# Mutating a minibinder against a Streptomyces DUF1416 protein

The target was a DUF1416 domain-containing protein from Streptomyces. Its binding site spanned several strands and nearby loops, mixing aromatic and charged side chains.

Target sequence: MCGAKAGGPDASTIKPGETTIQGSVTRDGEPVTGYVRLLDSTGEFTAEVPTSATGQFRFYAAEGTWTVRALVPGGTADRTVVAQQGGLAEVAIAV

Starting 74-residue minibinder: NEIKRIKKIGRKVFEELRKKGYHGFAFFEPYKDNIILQGVFFEDEKDAKEFLKILRKYDKKLAKIYKELIKKYQ

Predicted structure:
């Protein structure tokens, strides 16, 4: 039985050299089935992915300021992240 | 501008696609003179076909670009 992880997928699985934004979506400590939307610094849609079975998500993106929006039953939640070139930005979203 | 237009199309496409459920992603981000930076991937052909069907309603040229990218990476 899988519990929710505090962060995103294992960092060792990141494609070398990629600027990475990843994390998890939980409700009451449990993984949530839903989608995560990536919004650019002007609030415009860039991408959307489903959460994994463990509530995790990952984007490979350009460096800059991004908004990560969880889209789940019952509502949405936003987190702002700053991604640096070749770095890892990790976020935990509790809904 | 053209980048904002394409991103608004991406939002509408994924709003429709989410109603059917899907596993995959597509990026609507420019790379130089192109809007495809980080690629496109769908776990099965059904989702890719539905994505392209919906996208074609908004922009046939963009749908052709994504169709070629899907062939290249899947």
């Amino acid at each position: 039985m899988c519990g929710a992880k505090a962060g995103g997928p294992d960092a060792s699985t990141i494609k070398p050299g990629e600027t990475t934004i990843q994390g998890s979506v939980t409700r009451d400590g449990e993984p949530v089935t839903g989608y995560v939307r990536l919004l650019d610094s002007t609030g415009e849609f860039t991408a959307e992915v489903p959460t994994s079975a463990t509530g995790q998500f990952r984007f490979y993106a350009a460096e800059g300021t991004w908004t990560v929006r969880a889209l789940v039953p019952g509502g949405t939640a936003d987190r702002t992240v700053v991604a640096q070139q070749g770095g890892l930005a990790e976020v935990a979203i509790a809904v | 501008n053209e980048i904002k237009r394409i991103k608004k199309i991406g939002r509408k496409v994924f709003e429709e696609l989410r109603k059917k459920g899907y596993h995959g992603f597509a990026f609507f981000e420019p790379y130089k003179d192109n809007i495809i930076l980080q690629g496109v991937f769908f776990e099965d052909e059904k989702d890719a076909k539905e994505f392209l069907k919906i996208l074609r309603k908004y922009d046939k040229k963009l749908a052709k670009i994504y169709k070629e990218l899907i062939k290249k990476y899947q």

All structures and binding effects here were computed, not measured, and may be mistaken.

At the start, the binder's first helix formed salt bridges from Lys7, Lys8 and Arg18 to target Asp40, Glu44 and Glu48, respectively, while its Arg11 and Phe14 rested against target Phe45. The binder stretch from Tyr22 to Glu29 added aromatic packing and hydrogen bonds. Below, residues belong to the binder unless assigned to the target, and the working design means the best one up to that point.

## Trial 1: G10F and F27Y

In this model, G10F with F27Y appeared to leave the binder worse at binding. Gly10 had only grazed target Phe45, while Phe27 had packed against target Thr46, Ala47, Phe59 and Tyr60. Extra bulk may have crowded either spot, but the variant had no reliable pose to check. The starting sequence remained the working design.

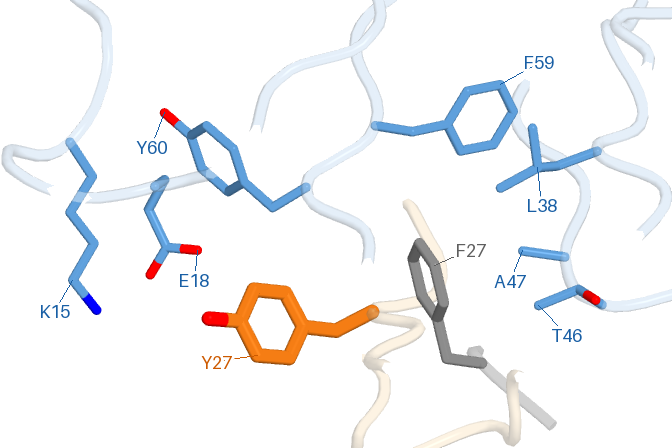
F27Y near target Thr46, Ala47, Phe59 and Tyr60, with the old side chain gray, the new one orange and target residues blue. Dashes in these pictures mark polar contacts in a single prediction; the description keeps to bonds found in a majority of the models.

## Trial 2: Y31E and K32E

The predicted outcome for Y31E with K32E, compared with the working design, was a large gain. Neither original residue had held a steady contact. Glu31 formed a salt bridge with target Lys15, whereas Glu32 stayed unengaged. Elsewhere, Lys4 gained packing against target Glu44, and Phe27 lost target Tyr60. The new charge pair was a plausible cause, although neither mutation was tested alone. Both were carried forward.

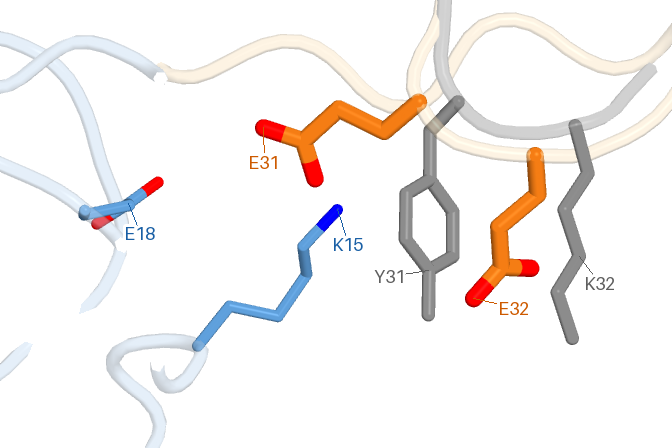
Y31E and K32E with target Lys15 and Glu18.

## Trial 3: Y22Q, F28A and E31D

As a result of Y22Q, F28A and E31D, predicted affinity fell sharply. Tyr22 had hydrogen-bonded to target Tyr35 and Glu48, Phe28 had lain against target Phe45, and Glu31 had paired with target Lys15. The variant could not be placed confidently. Removing two rings while shortening the acid probably cost both packing and reach, and the set was dropped.

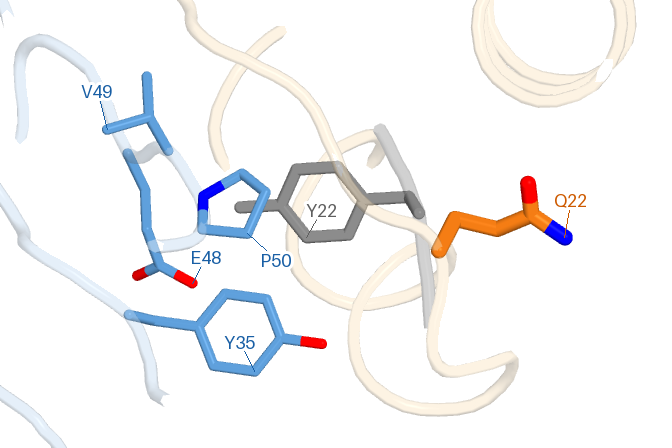
Y22Q with target Tyr35, Glu48 and Pro50.

## Trial 4: K7V and Y73W

In the K7V and Y73W variant, the modelled interaction was greatly weakened. Lys7 had bridged to target Asp40, hydrogen-bonded to target Thr46 and packed against target Glu44 and Phe45. Tyr73, in the third helix, had no stable contact. No dependable pose emerged, but valine's lack of length and charge made K7V the likelier cause. Neither was kept.

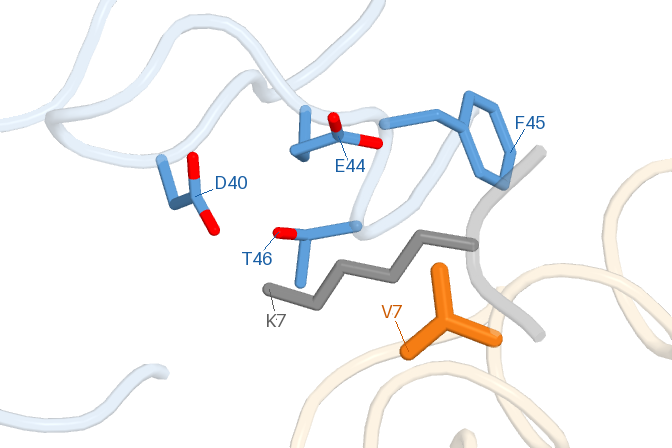
K7V with target Asp40, Glu44, Phe45 and Thr46.

## Trial 5: F27Q and E29M

Once F27Q and E29M were made, the computed interaction was severely undermined. Gln27 retained target Ala47 and hydrogen-bonded to the backbone of target Tyr60, but lost the ring's packing against target Thr46 and Phe59. Met29 removed a negative charge near target Asp40 and touched target Thr46 and Ala61.

The pose also shifted, costing the packing of Lys4 against target Glu44 and of Arg18 against target Glu48. The new contacts apparently could not repay these losses, and the pair was discarded.

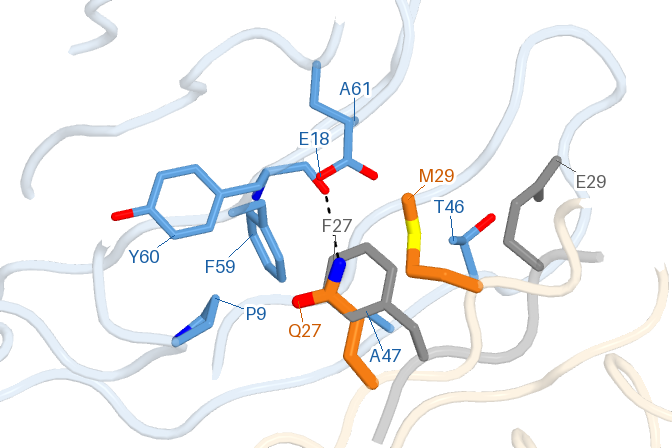
F27Q and E29M with target Thr46, Ala47, Phe59, Tyr60 and Ala61.

## Trial 6: K7L, G10W and R18D

For K7L, G10W and R18D, the binding prediction was a heavy loss relative to the working design. Leucine could not replace Lys7's polar bonds, tryptophan added bulk where Gly10 had approached target Phe45, and Asp18 reversed a charge that had paired with target Glu48. Any of these could have hurt, and there was no trustworthy pose to consult. None was retained.

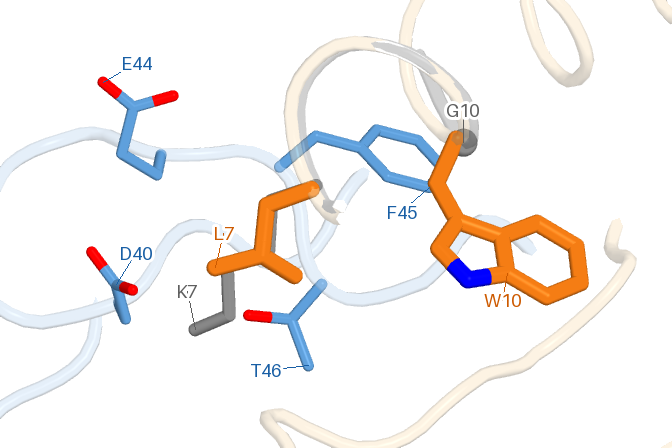
K7L and G10W with target Asp40, Glu44, Phe45 and Thr46.

## Trial 7: E15D, N34G and D44K

In the model, E15D, N34G and D44K appeared to make the design a better binder. Glu15, in the first helix, had scarcely met target Arg37, whereas Asp15 formed a salt bridge with it. The shorter side chain may have positioned the same charge more suitably.

Loop positions 34 and 44 had no steady contact before or after, though indirect contributions remained possible. Tyr22 gained packing against target Glu48, and Lys4 lost its packing against target Glu44. All three mutations joined the working design.

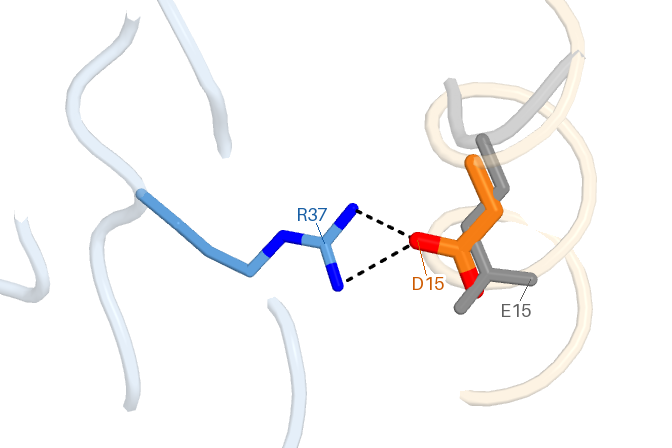
E15D with target Arg37.

## Trial 8: H23K and Q38E

Against the working design, the computed outcome for H23K with Q38E was a gain. Position 23 only brushed target Pro50 with either side chain. Gln38 had lacked a steady partner, but Glu38 packed against target Lys15 and formed a salt bridge, suggesting again that this lysine welcomed acidic loop residues. Lys8 also gained packing against target Glu44, as did Phe25 against target Gly8. Both mutations were kept, their separate effects unresolved.

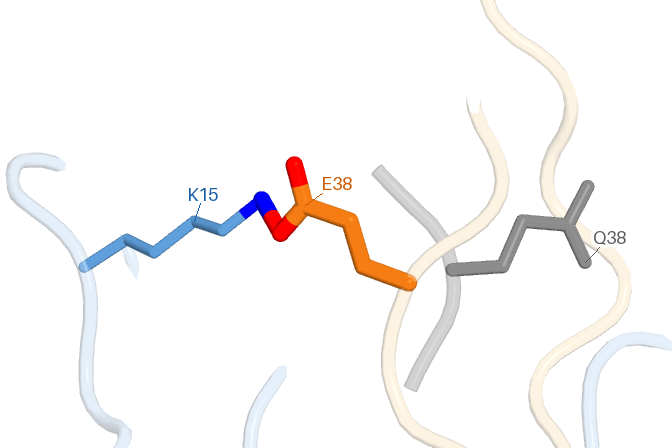
Q38E with target Lys15.

## Trial 9: K8Q and R11Y

With K8Q and R11Y, expected affinity decreased steeply. Gln8 made a hydrogen bond to target Glu44 in place of Lys8's salt bridge and packing. Tyr11 kept Arg11's contact with target Phe45, added target Arg37, Leu39 and Glu44, and hydrogen-bonded to the backbone of target Gly43.

Meanwhile, Phe25 and Phe27 traded contacts around target Gly8 and Pro9 for target Ala4 and Cys2. Losing two positive charges near an acidic patch may have outweighed the tyrosine's wider reach. The pair was dropped.

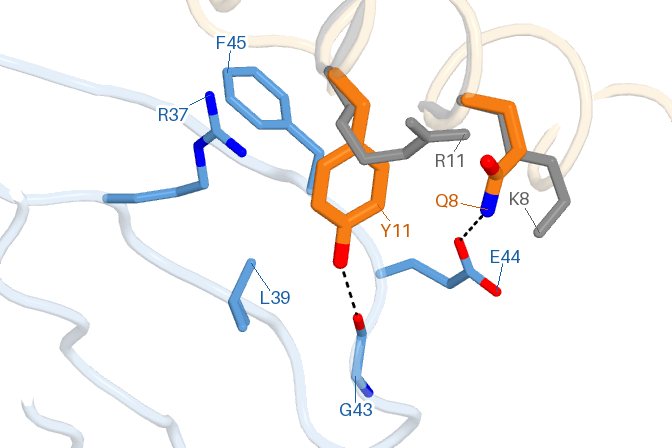
K8Q and R11Y with target Arg37, Leu39, Gly43, Glu44 and Phe45.

## Trial 10: K8Y and F14Y

In the variant carrying K8Y and F14Y, the predicted interaction was much weaker. Tyr8 could not reproduce the salt bridge to target Glu44, and Tyr14 added a hydroxyl where Phe14 had sat against target Phe45 and Glu48. The pose was uncertain, but lost charge or a buried hydroxyl could have been responsible. Neither mutation stayed.

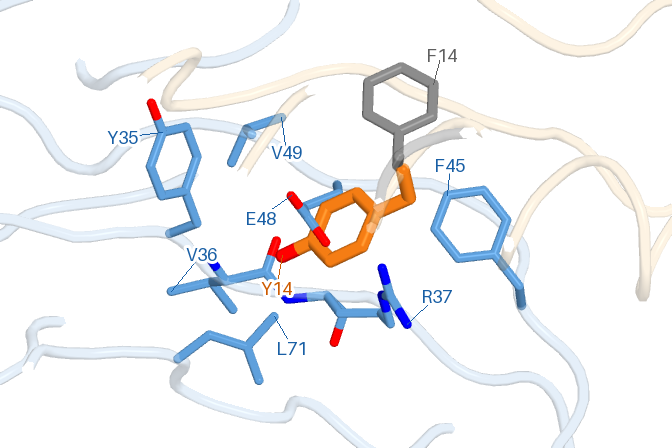
F14Y with target Arg37, Phe45 and Glu48.

## Trial 11: F28D and F41Y

After F28D and F41Y were introduced, modelled binding was badly undermined. Phe28 had packed against target Phe45 and shared a backbone hydrogen bond with target Thr46, while Phe41, in the second strand, had no lasting contact. No convincing pose was found, but aspartate was probably a poor partner for the target's aromatic ring. The working design stood.

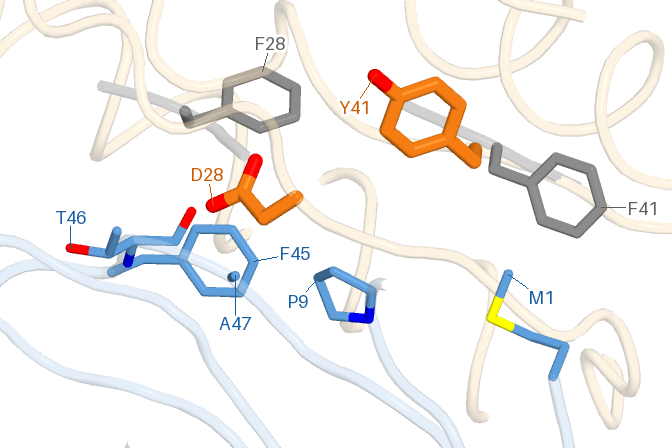
F28D and F41Y with target Pro9, Phe45, Thr46 and Ala47.

## Trial 12: K7H, R18I and F28Y

When binding was computed for K7H, R18I and F28Y, the result was a large loss. Lys7 and Arg18 had supplied salt bridges to target Asp40 and Glu48, which a mostly neutral histidine and a nonpolar isoleucine were unlikely to replace. Without a reliable pose, the effect of Tyr28's hydroxyl near target Phe45 was unclear. The set was rejected.

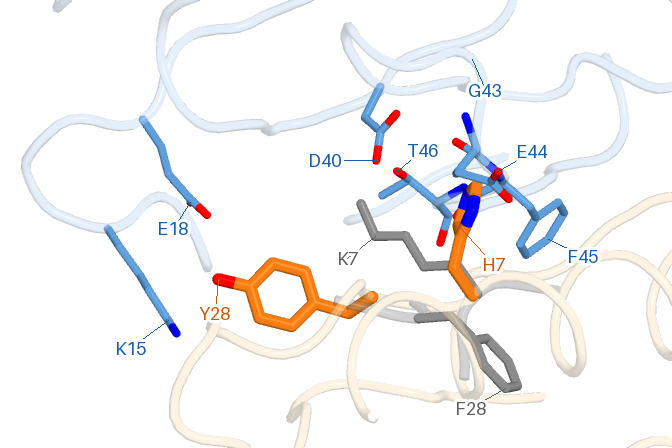
K7H and F28Y with target Asp40, Glu44, Phe45 and Thr46.

## Trial 13: D15K and E43V

In this model, D15K with E43V appeared to leave binding far worse. Asp15 had paired with target Arg37, while loop residue Glu43 had no regular partner. Repulsion between Lys15 on the binder and that arginine was a reasonable guess, though no firm pose supported it. Both mutations were discarded.

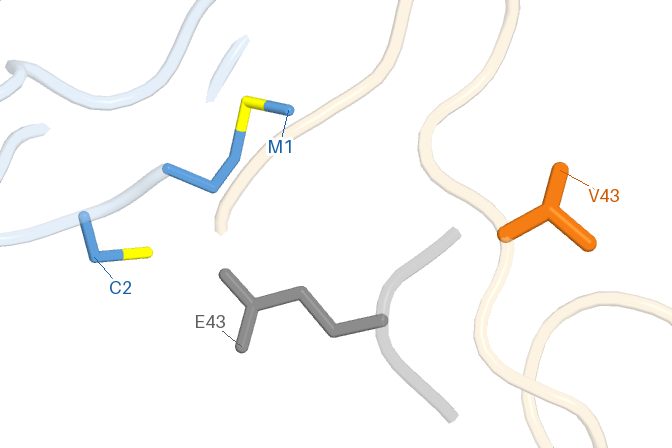
E43V with target Met1 and Cys2.

## Trial 14: R11L, E29F and E38K

The predicted outcome for R11L, E29F and E38K was a major loss against the working design. Arg11 had leaned on target Phe45 and Glu29 on target Thr46, while Glu38 had bridged to target Lys15. The charge reversal may have turned attraction into repulsion, but the complex was poorly defined and altered packing could also have mattered. None was adopted.

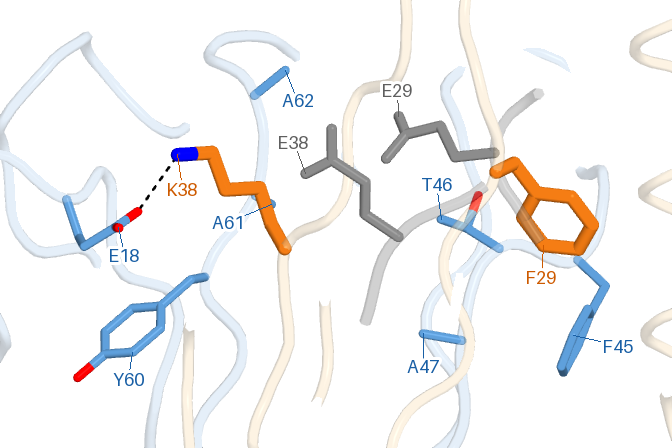
E29F and E38K with target Glu18, Thr46 and Tyr60.

## Trial 15: R18Q and F28Y

As a result of R18Q and F28Y, computed affinity dropped greatly. Arg18 had packed against target Tyr35, Glu48 and Leu71, and its salt bridge to that glutamate may have outweighed its closeness to positive target Arg37. However, F28Y also altered a ring that had touched target Phe45, and no secure pose was available to distinguish the effects. Both were dropped.

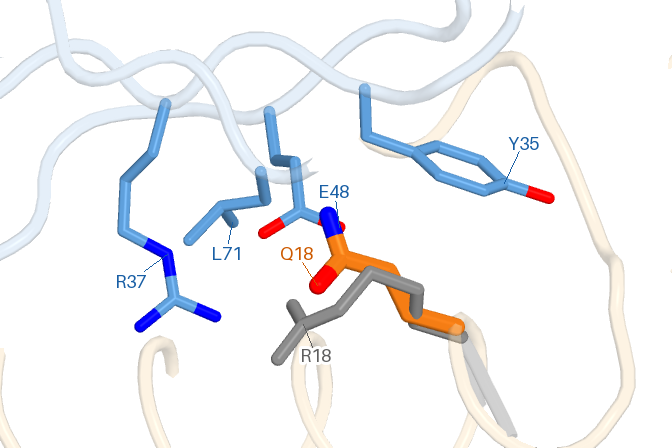
R18Q with target Tyr35, Arg37, Glu48 and Leu71.

## Trial 16: R11M and E43G

In the R11M and E43G variant, the interaction was predicted to be far weaker. Arg11 had packed against target Phe45, which methionine might also have done, and Glu43 had no steady contact. The contacts did not explain this result, and the new pose was unreliable. The working design was unchanged.

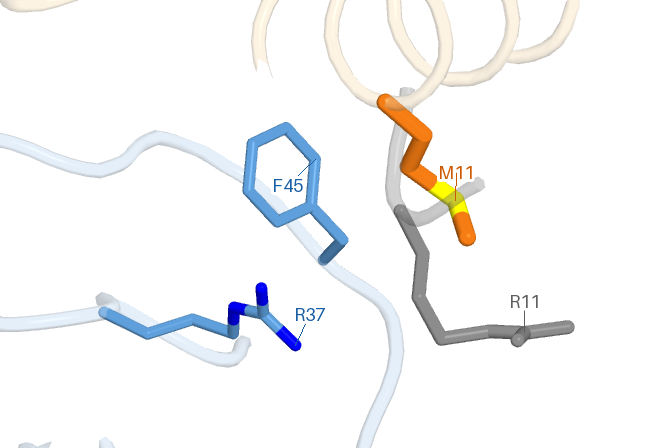
R11M with target Arg37 and Phe45.

## Trial 17: K4E, Y22K and F25V

Once K4E, Y22K and F25V were in place, expected binding was seriously undermined. Glu4 put an acid where lysine had touched target Glu44. Lys22 removed the ring lying against target Tyr35 and Glu48, and Val25 shrank a side chain that had covered target Gly8, Pro9 and Val49. Repulsion and lost packing were both plausible, though the binder's placement was unresolved. None was kept.

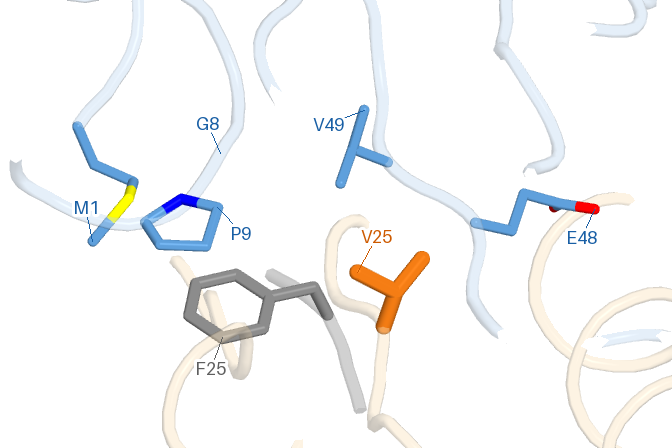
F25V with target Gly8, Pro9 and Val49.

## Trial 18: R18Q, F27E and F41L

Modelled binding for R18Q, F27E and F41L showed a large loss relative to the working design. Gln18 lacked the charge that had paired with target Glu48, and Glu27 introduced an acid where a ring had met target Pro9, Ala47 and Phe59. Phe41 had no consistent contact. The two interface mutations were the likelier causes, although no clear pose emerged, and all three were discarded.

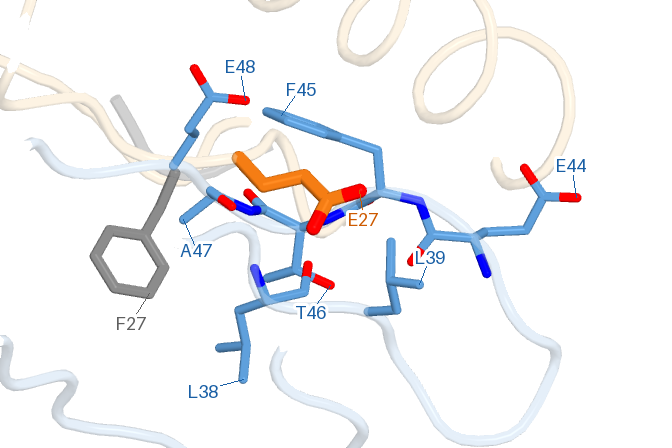
F27E with target Phe45, Thr46, Ala47 and Glu48.

## The design with E15D, H23K, Y31E, K32E, N34G, Q38E and D44K

The best design overall came from trial 8 and included the mutations from trials 2 and 7. It was predicted to bind far better than the start, with a confidently modelled interface.

Final sequence: NEIKRIKKIGRKVFDELRKKGYKGFAFFEPEEDGIILEGVFFEKEKDAKEFLKILRKYDKKLAKIYKELIKKYQ

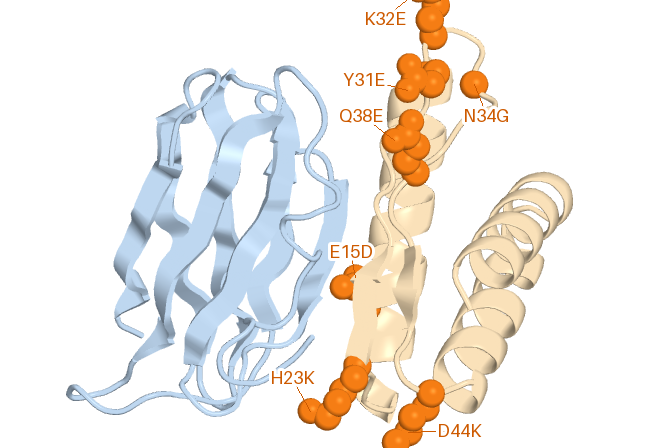
The whole final complex, with the target pale blue, the binder pale orange and side chains that differ from the start as orange spheres.

## What this target wanted from a binder

The predictions favored matched charges along the first helix: long, positive Lys7, Lys8 and Arg18 facing target Asp40, Glu44 and Glu48, and a short acid at position 15 facing target Arg37. They also favored glutamates at loop positions 31 and 38. Each paired with target Lys15 when introduced, although only the Glu38 bridge appeared in the final interface.

The favored packing was largely aromatic. Phe14 and Phe28, helped by Arg11, surrounded target Phe45, and Tyr22 combined packing with hydrogen bonds at target Tyr35 and Glu48. Phe25 and Phe27 covered target Pro9, Ala47, Val49 and Phe59 between them, while the backbone of Phe28 bonded to target Thr46.

The predictions disfavored variants that neutralized or reversed the paired charges, replaced Arg11, enlarged Gly10, or made the interface rings smaller or more polar, even where new contacts appeared. Because every trial combined mutations, these preferences remained inferences for any single position. The pattern the predictions rewarded was to preserve the aromatic contacts and existing salt bridges, then place acids within reach of the target's nearby positive side chains.